Mutations in a helical minibinder designed against a DUF5606 domain-containing protein

The starting design was a 75-residue minibinder that lay with its second and third helices against a DUF5606 domain-containing protein from Bacteroidota. All structures were models, and the effect of each change on binding was assessed by computation, not by experiment.

Target sequence: MELKDFISVAGKSGLHTIVGKSKNNVIVESLKDKKRFPIFNTNKISGLSDISIYTYDEEILLSELFDRIQKKYKKEAAISHLESAEELKKVFEELVPNYDQEQVYNSDIKKVFQWYNILHDTDNLIKEELKEEKKESSDDADIKKEDSKKEAKKEVKTKK

Starting binder: GGPIEILYELARRGEYEKAFDMVGPMSYEIVEKLDNPENYSERERRELQRQLKELQKIFVYIVDEQERAEREENQ

Predicted starting complex, target first:
Amino acid sequence: MELKDFISVAGKSGLHTIVGKSKNNVIVESLKDKKRFPIFNTNKISGLSDISIYTYDEEILLSELFDRIQKKYKKEAAISHLESAEELKKVFEELVPNYDQEQVYNSDIKKVFQWYNILHDTDNLIKEELKEEKKESSDDADIKKEDSKKEAKKEVKTKK
Amino acid sequence: GGPIEILYELARRGEYEKAFDMVGPMSYEIVEKLDNPENYSERERRELQRQLKELQKIFVYIVDEQERAEREENQ
């Protein structure tokens, strides 16, 4: 899954895209409500493509985790992030059996499922291929499925 | 005054989403005005810049409070 266009913003739930730049600010737009706001401190932006899930073995990229979620739920939404922490944890353990339970918090798990469902509900998980028609169309399949959460606290969860 | 104090109060009460929903659009409106400086006098542009700096301080404050609350919840 390709997640390069999606970001999370510290202190704001949900997902955003960068839609412009001002002299000293990056302008982002929420995927959910399409509201725009400037970001004054770019170290508070995390690119979903740079987020990894901490495990007792090797880290996995969020995009790989999203591929697993999509396989489990196919084209349907995943478990709601509003379910109990126990339910979310059970599903998360099915997806990543060796996840580092000391470094991945319930709030992180909640964010993973919330972000996945936002991408699902906004049609950003799988884009229909653009067929090249005649001579002008070019294909584009810009669905990225790998990145969405600071799952390991002491880990690289921001874009470098 | 008024909206600034509301933003700080919302953040102190842990209502971070509501605070962001106010400060974001307020800040974006000011950035849009400053991107079209020919519509404003020099005095008006200075006041807009002053307001934007204040909203920036609030934004940082809200982020810090939300991060503190998350750390406490995760411990």

On binder helix 2, E17 and D21 formed salt bridges with target K12, and F20 rested against target G11 and K12. Binder S27, Y28 and V31 covered a largely nonpolar patch made of target I27, R36, F37, P38 and F40, while binder D35 hydrogen-bonded to target S22. On helix 3, L52, Q56 and F59 gathered around target F40, and V63 and Q66 met target A10 and G11. Farther along, binder E67 and E70 paired with target K44 and K111, and binder N74 reached target Y105 and S107. Each variant was made from the best design so far and compared with it, and all mutations were in the binder.

The first variant combined V31R and E67P. V31 had leaned on target P38, and E67 had formed the salt bridge with target K44. The variant ranked far lower and could not be placed reliably on the target. Arginine brings charge to a nonpolar contact, while proline removes an ion pair and tends to break a helix, so either could have been responsible.

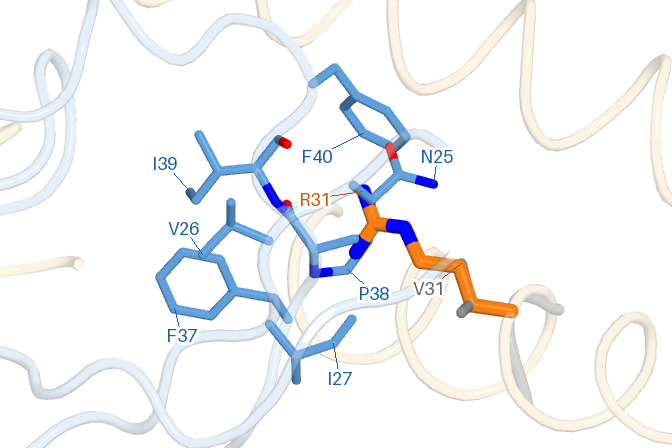
V31R, overlaid on the earlier pose near target F37, P38 and F40, with the old side chain in gray, the new one in orange and target residues in blue. Throughout, dashed lines are the polar contacts of just the one model drawn; the text counts only contacts that most of the models share.

G24Y put a large ring in place of a helix 2 glycine that had grazed target R36, F37 and P38. It was predicted to bind more weakly, and its position on the target was uncertain. The helix probably passes too close to the target strand here to accommodate tyrosine.

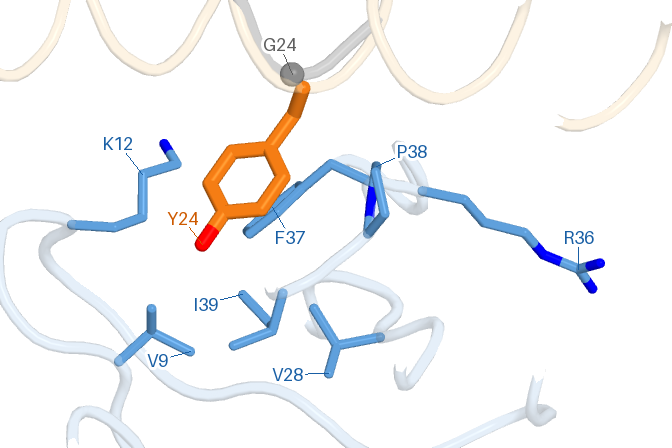
G24Y, overlaid on the earlier pose near target R36, F37 and P38.

D64Y and N74M were made together on helix 3. D64 had lightly brushed target K44, and N74 had touched target Y105 and hydrogen-bonded to S107. The pair underperformed in silico and gave no dependable model of the complex. Methionine cannot replace the amide's hydrogen bond, and tyrosine removes a negative charge near a lysine, but the two effects were not separated.

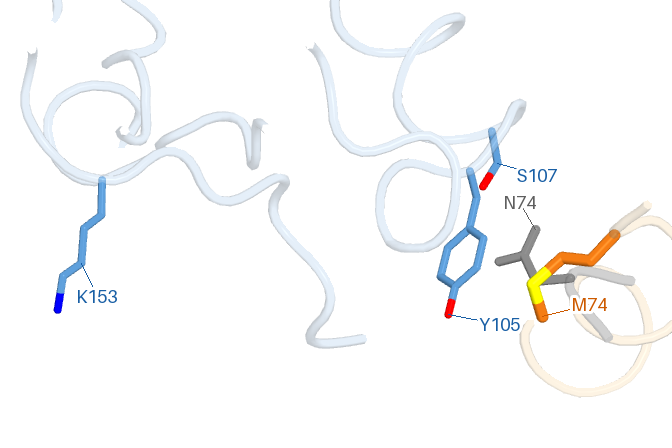
N74M with target Y105 and S107.

Another variant paired Q56H with D64I, changing a glutamine that lay against target F40 and the aspartate near target K44. It was expected to be a much weaker binder, with no clear binding position. Histidine may fit poorly beside F40, or the β-branched isoleucine may suit this helix position badly.

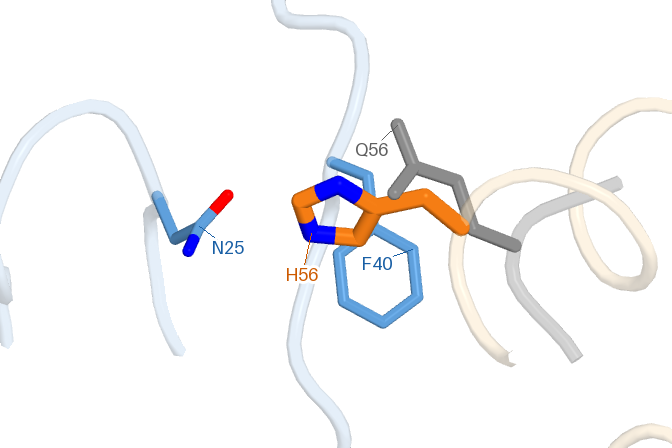
Q56H with target N25 and F40.

E17M, Y28F and N74K came next. E17 had paired with target K12 and hydrogen-bonded to S13, Y28 had covered target I27, R36 and F37, and N74 had met target Y105 and S107. The combination was predicted to be deleterious, and the modelled complex was unreliable. Losing a salt bridge, losing a hydroxyl and adding a lysine near a lysine-rich target helix were all possible causes.

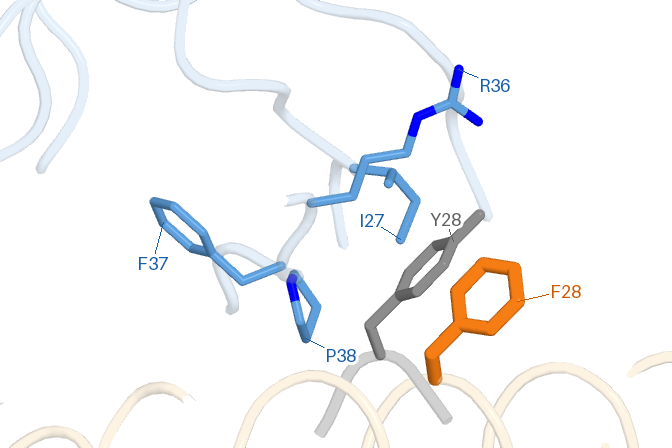
Y28F with target I27, R36, F37 and P38.

E17T changed only the glutamate that engaged target K12 and S13. This variant ranked lower and had no well-defined placement. Threonine is short and uncharged, so the result suggested that the reach and charge of glutamate were useful beside K12.

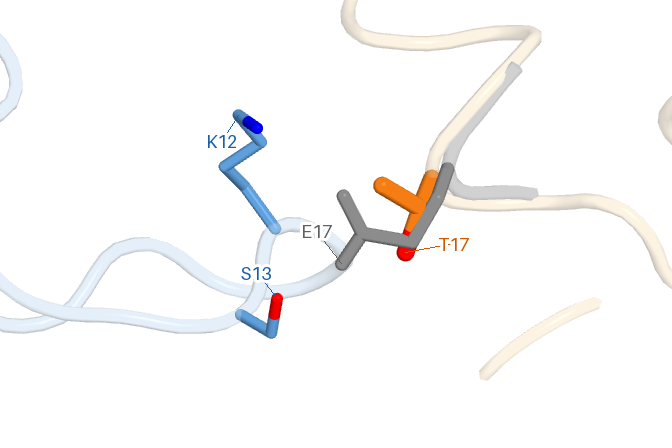
E17T, overlaid on the earlier pose near target K12 and S13.

Q51R altered a helix 3 residue that had no persistent contact with the target. It outperformed the starting design in silico and was carried forward. The arginine also stayed clear of the target, so the contacts did not explain the gain.

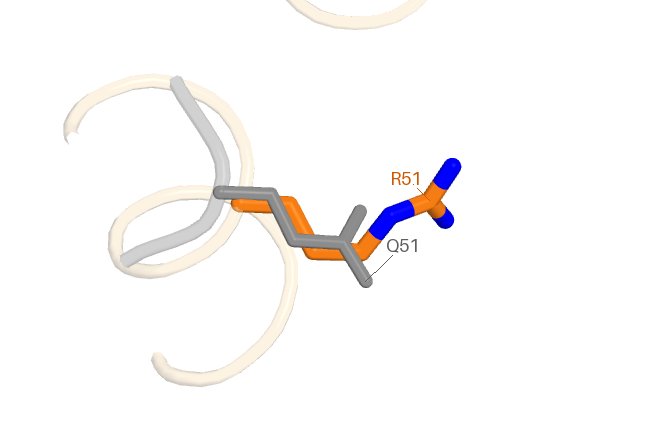
Q51R, with no target residue close enough to be drawn.

G24A, P25E and Y28I were then combined on helix 2. G24 and P25 had skimmed the target strand around R36 and F37, and Y28 had lain over target I27, R36 and F37. Binding was predicted to be much weaker, and no trustworthy arrangement emerged. Three close-set changes may have spoiled the fit to the strand, though this variant could not show which mattered.

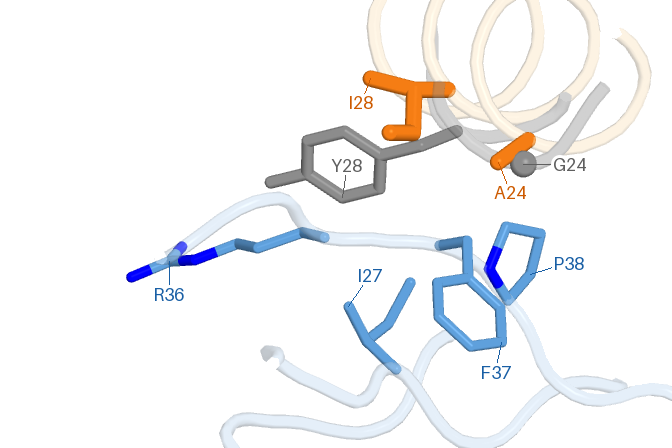
Y28I and G24A with target I27, R36, F37 and P38.

V60K replaced a helix 3 valine that made no lasting target contact. The mutation was predicted to be beneficial and joined Q51R in the best design so far. Lysine made no lasting contact either. It favors helices more than valine does and tolerates solvent better, so the effect may have arisen within the binder.

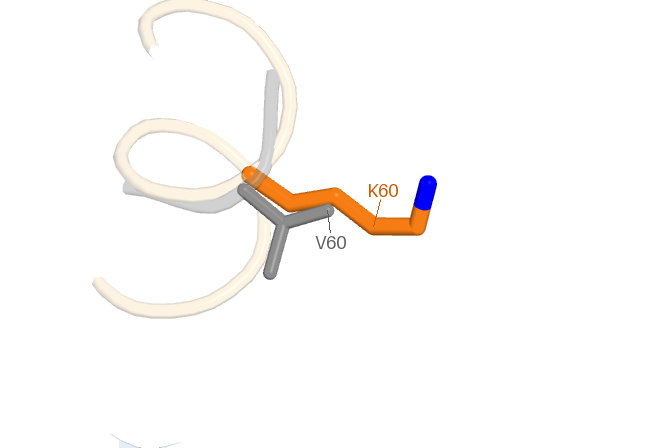
V60K, with no target residue close enough to be drawn.

Y28I was also tried alone, at a point when the tyrosine lay against target I27 and R36. The variant ranked far lower, and its docking was uncertain. With the neighboring binder residues unchanged, the shorter, branched side chain apparently could not stand in for the ring.

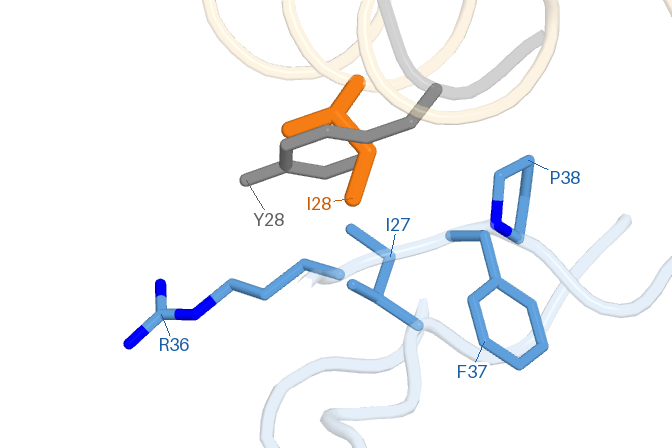
Y28I with target I27, R36, F37 and P38.

The following variant carried E17Q, D21G and V63I. E17 and D21 had both paired with target K12, with E17 also bonding to target S13 and D21 sitting near the like-charged target D33. V63 had touched target A10 and K44. The variant underperformed by a wide margin in silico and yielded no reliable complex. Removing both acidic partners of K12 was a plausible cause, although glycine could also have loosened the helix and isoleucine could have crowded A10.

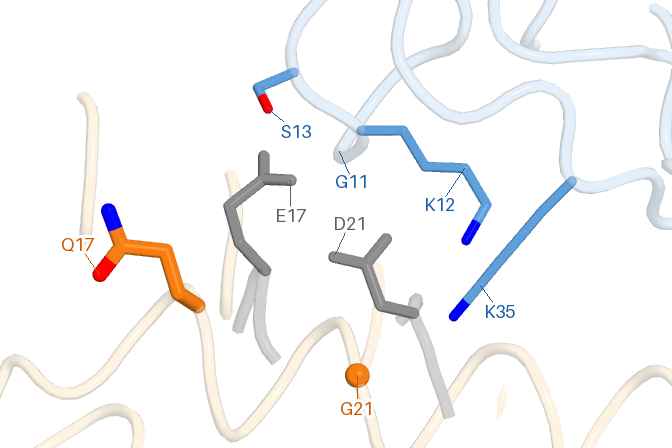
E17Q and D21G with target G11, K12, S13 and K35.

A11V on helix 1 and Q49E on helix 3 changed residues that did not regularly touch the target. The variant was predicted to bind more tightly, and both mutations were kept. Neither new side chain engaged the target, but binder N74 gained a hydrogen bond to the backbone of target S107, and binder E17 lost one to the backbone of target S13. A small shift in seating was possible, but the gain could not be assigned to either mutation.

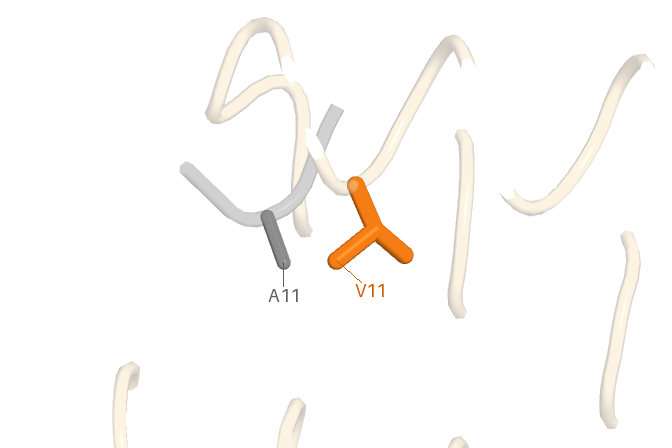
A11V, with no target residue close enough to be drawn.

P25E alone replaced the proline that had marginal contact with target K35, R36 and F37. It was predicted to be strongly deleterious, and the binder's placement became doubtful. Glutamate might seem suited to these basic neighbors, but in this sequence the proline may have been needed to shape helix 2.

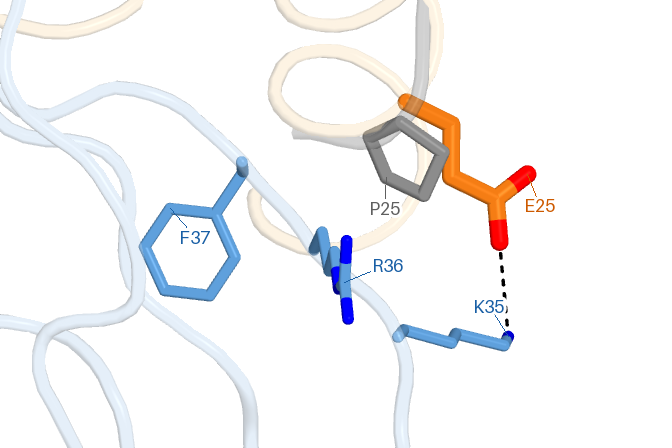
P25E with target K35, R36 and F37.

P25E was then paired with D35L, which changed the binder aspartate that hydrogen-bonded to target S22. This variant also ranked far lower, with no dependable placement. Leucine cannot make that bond, but P25E had caused a large drop alone, so the cost of D35L remained unknown.

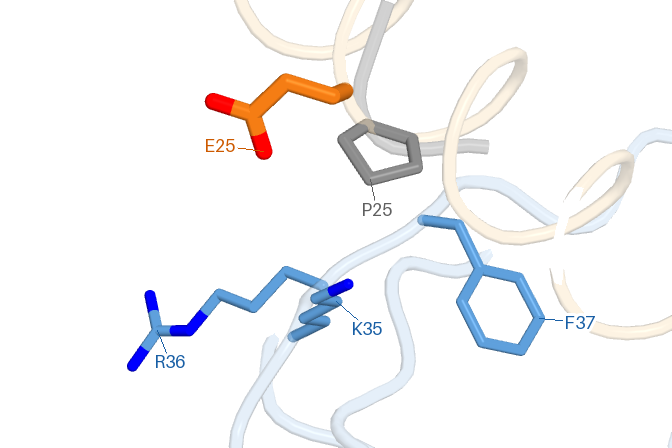
P25E, overlaid on the earlier pose near target K35, R36 and F37.

G24A alone added a methyl group where the glycine had grazed target R36, F37 and P38. The result was expected to be a much weaker binder. The alanine did press against target F37, and binder D21 was no longer close to target D33, both seemingly favorable changes. Taken with G24Y, this suggested that even a small side chain here interferes with the close approach of the helix.

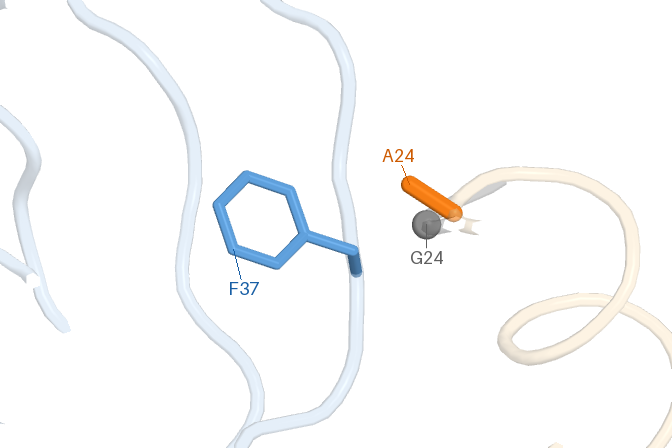
G24A with target F37.

A further variant combined V23A, P25E and Y28I. V23 had made no regular target contact, P25 had skimmed target K35, R36 and F37, and Y28 had lain against target I27 and R36 and hydrogen-bonded to R36. The variant ranked higher and became the best design so far. Binder I28 contacted target I27, R36, F37 and P38, while E25 only brushed target R36 and A23 stayed off the interface. Binder D21 gained packing and a salt bridge with target K35, and the hydrogen bond from binder D35 moved from target S22 to the backbone of K23. Binder E70 lost a hydrogen bond to target S107 but also its proximity to the like-charged D108.

Because P25E and Y28I had each ranked far lower alone, the mutations appeared to depend on one another. The smaller residue at 23 and the loss of proline may have let helix 2 settle so that isoleucine fitted the patch. V23A was never tested alone, so no single mutation could be credited.

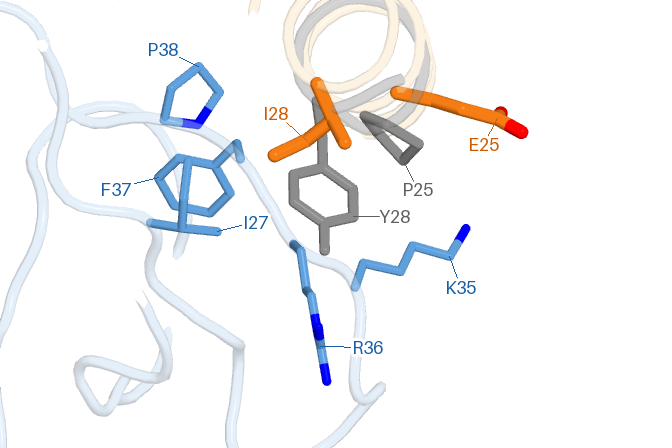
Y28I and P25E with target I27, K35, R36, F37 and P38.

F20L and V31T were introduced together. F20 had rested against target G11, K12 and F37, and V31 against target P38. Predicted binding fell sharply, and the complex could not be modelled with confidence. Leucine lacks the flat aromatic face and threonine puts a hydroxyl into a nonpolar contact, so either may have loosened the fit.

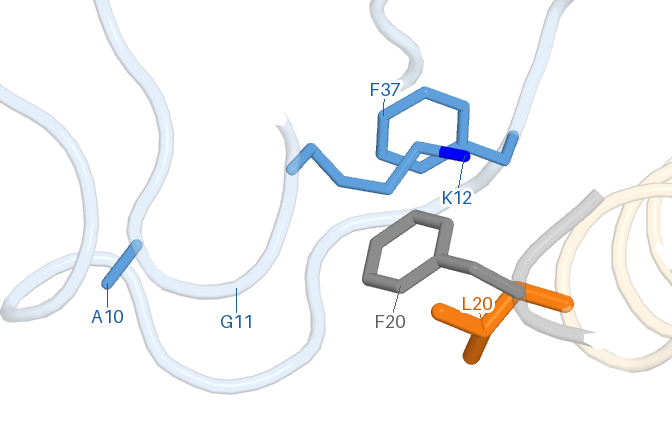
F20L with target A10, G11, K12 and F37.

F20Y added a hydroxyl to the same ring beside target G11, K12 and F37. It underperformed in silico. Tyrosine kept the same neighbors, so the contacts did not account for the drop, although partly burying a hydroxyl without a partner could have been costly.

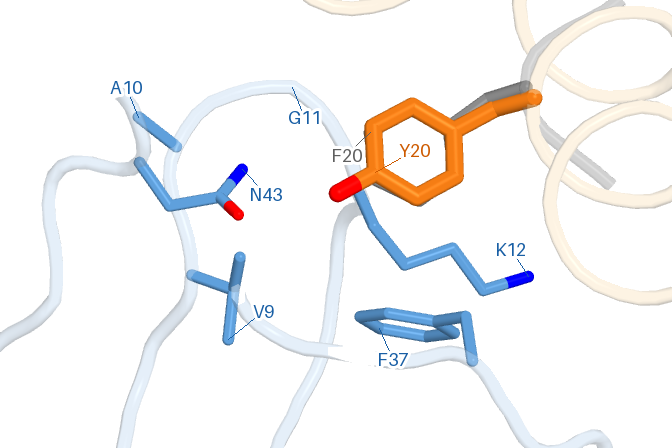
F20Y with target G11, K12, F37 and N43.

The best design overall carried A11V, V23A, P25E, Y28I, Q49E, Q51R and V60K. It ranked far higher than the starting design, and its interface was predicted with confidence.

Final binder: GGPIEILYELVRRGEYEKAFDMAGEMSIEIVEKLDNPENYSERERRELERRLKELQKIFKYIVDEQERAEREENQ

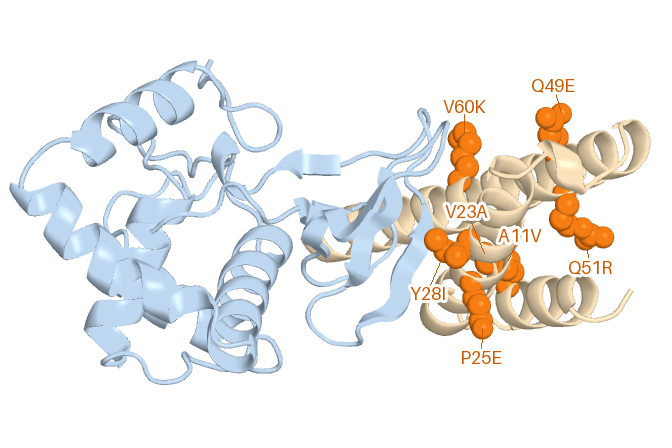
The final complex, with the target in pale blue, the binder in pale orange and the side chains that differ from the start as orange spheres.

The predictions favored a binder with a close nonpolar fit to the target strand and acidic residues around it. On helix 2, this meant phenylalanine at 20 against target G11, K12 and F37, glycine at 24, and S27, I28 and V31 over the patch around target P38. Isoleucine at 28 was favored only in the company of A23 and E25. On helix 3, L52, Q56 and F59 surrounded target F40, and V63 and Q66 met target A10 and G11. Binder D21 paired with target K12 and K35, and binder E67, E70 and E73 paired with target K44, K111 and K110, respectively. Binder D35 and N74 supplied hydrogen bonds to target K23 and S107. Many of these positions were never varied alone, so their roles rested mainly on the modelled contacts. Glutamate at 17 was preferred to threonine, although it was not among the final design's contacts.

The predictions argued against a side chain at 24, a hydroxyl on the ring at 20, and P25E or Y28I in isolation. Less directly, they disfavored removing the acidic partners of target lysines or putting polar groups against target P38. Every variant that ranked higher included a mutation away from the interface, so positions that may shape the binder's own helices also deserved attention.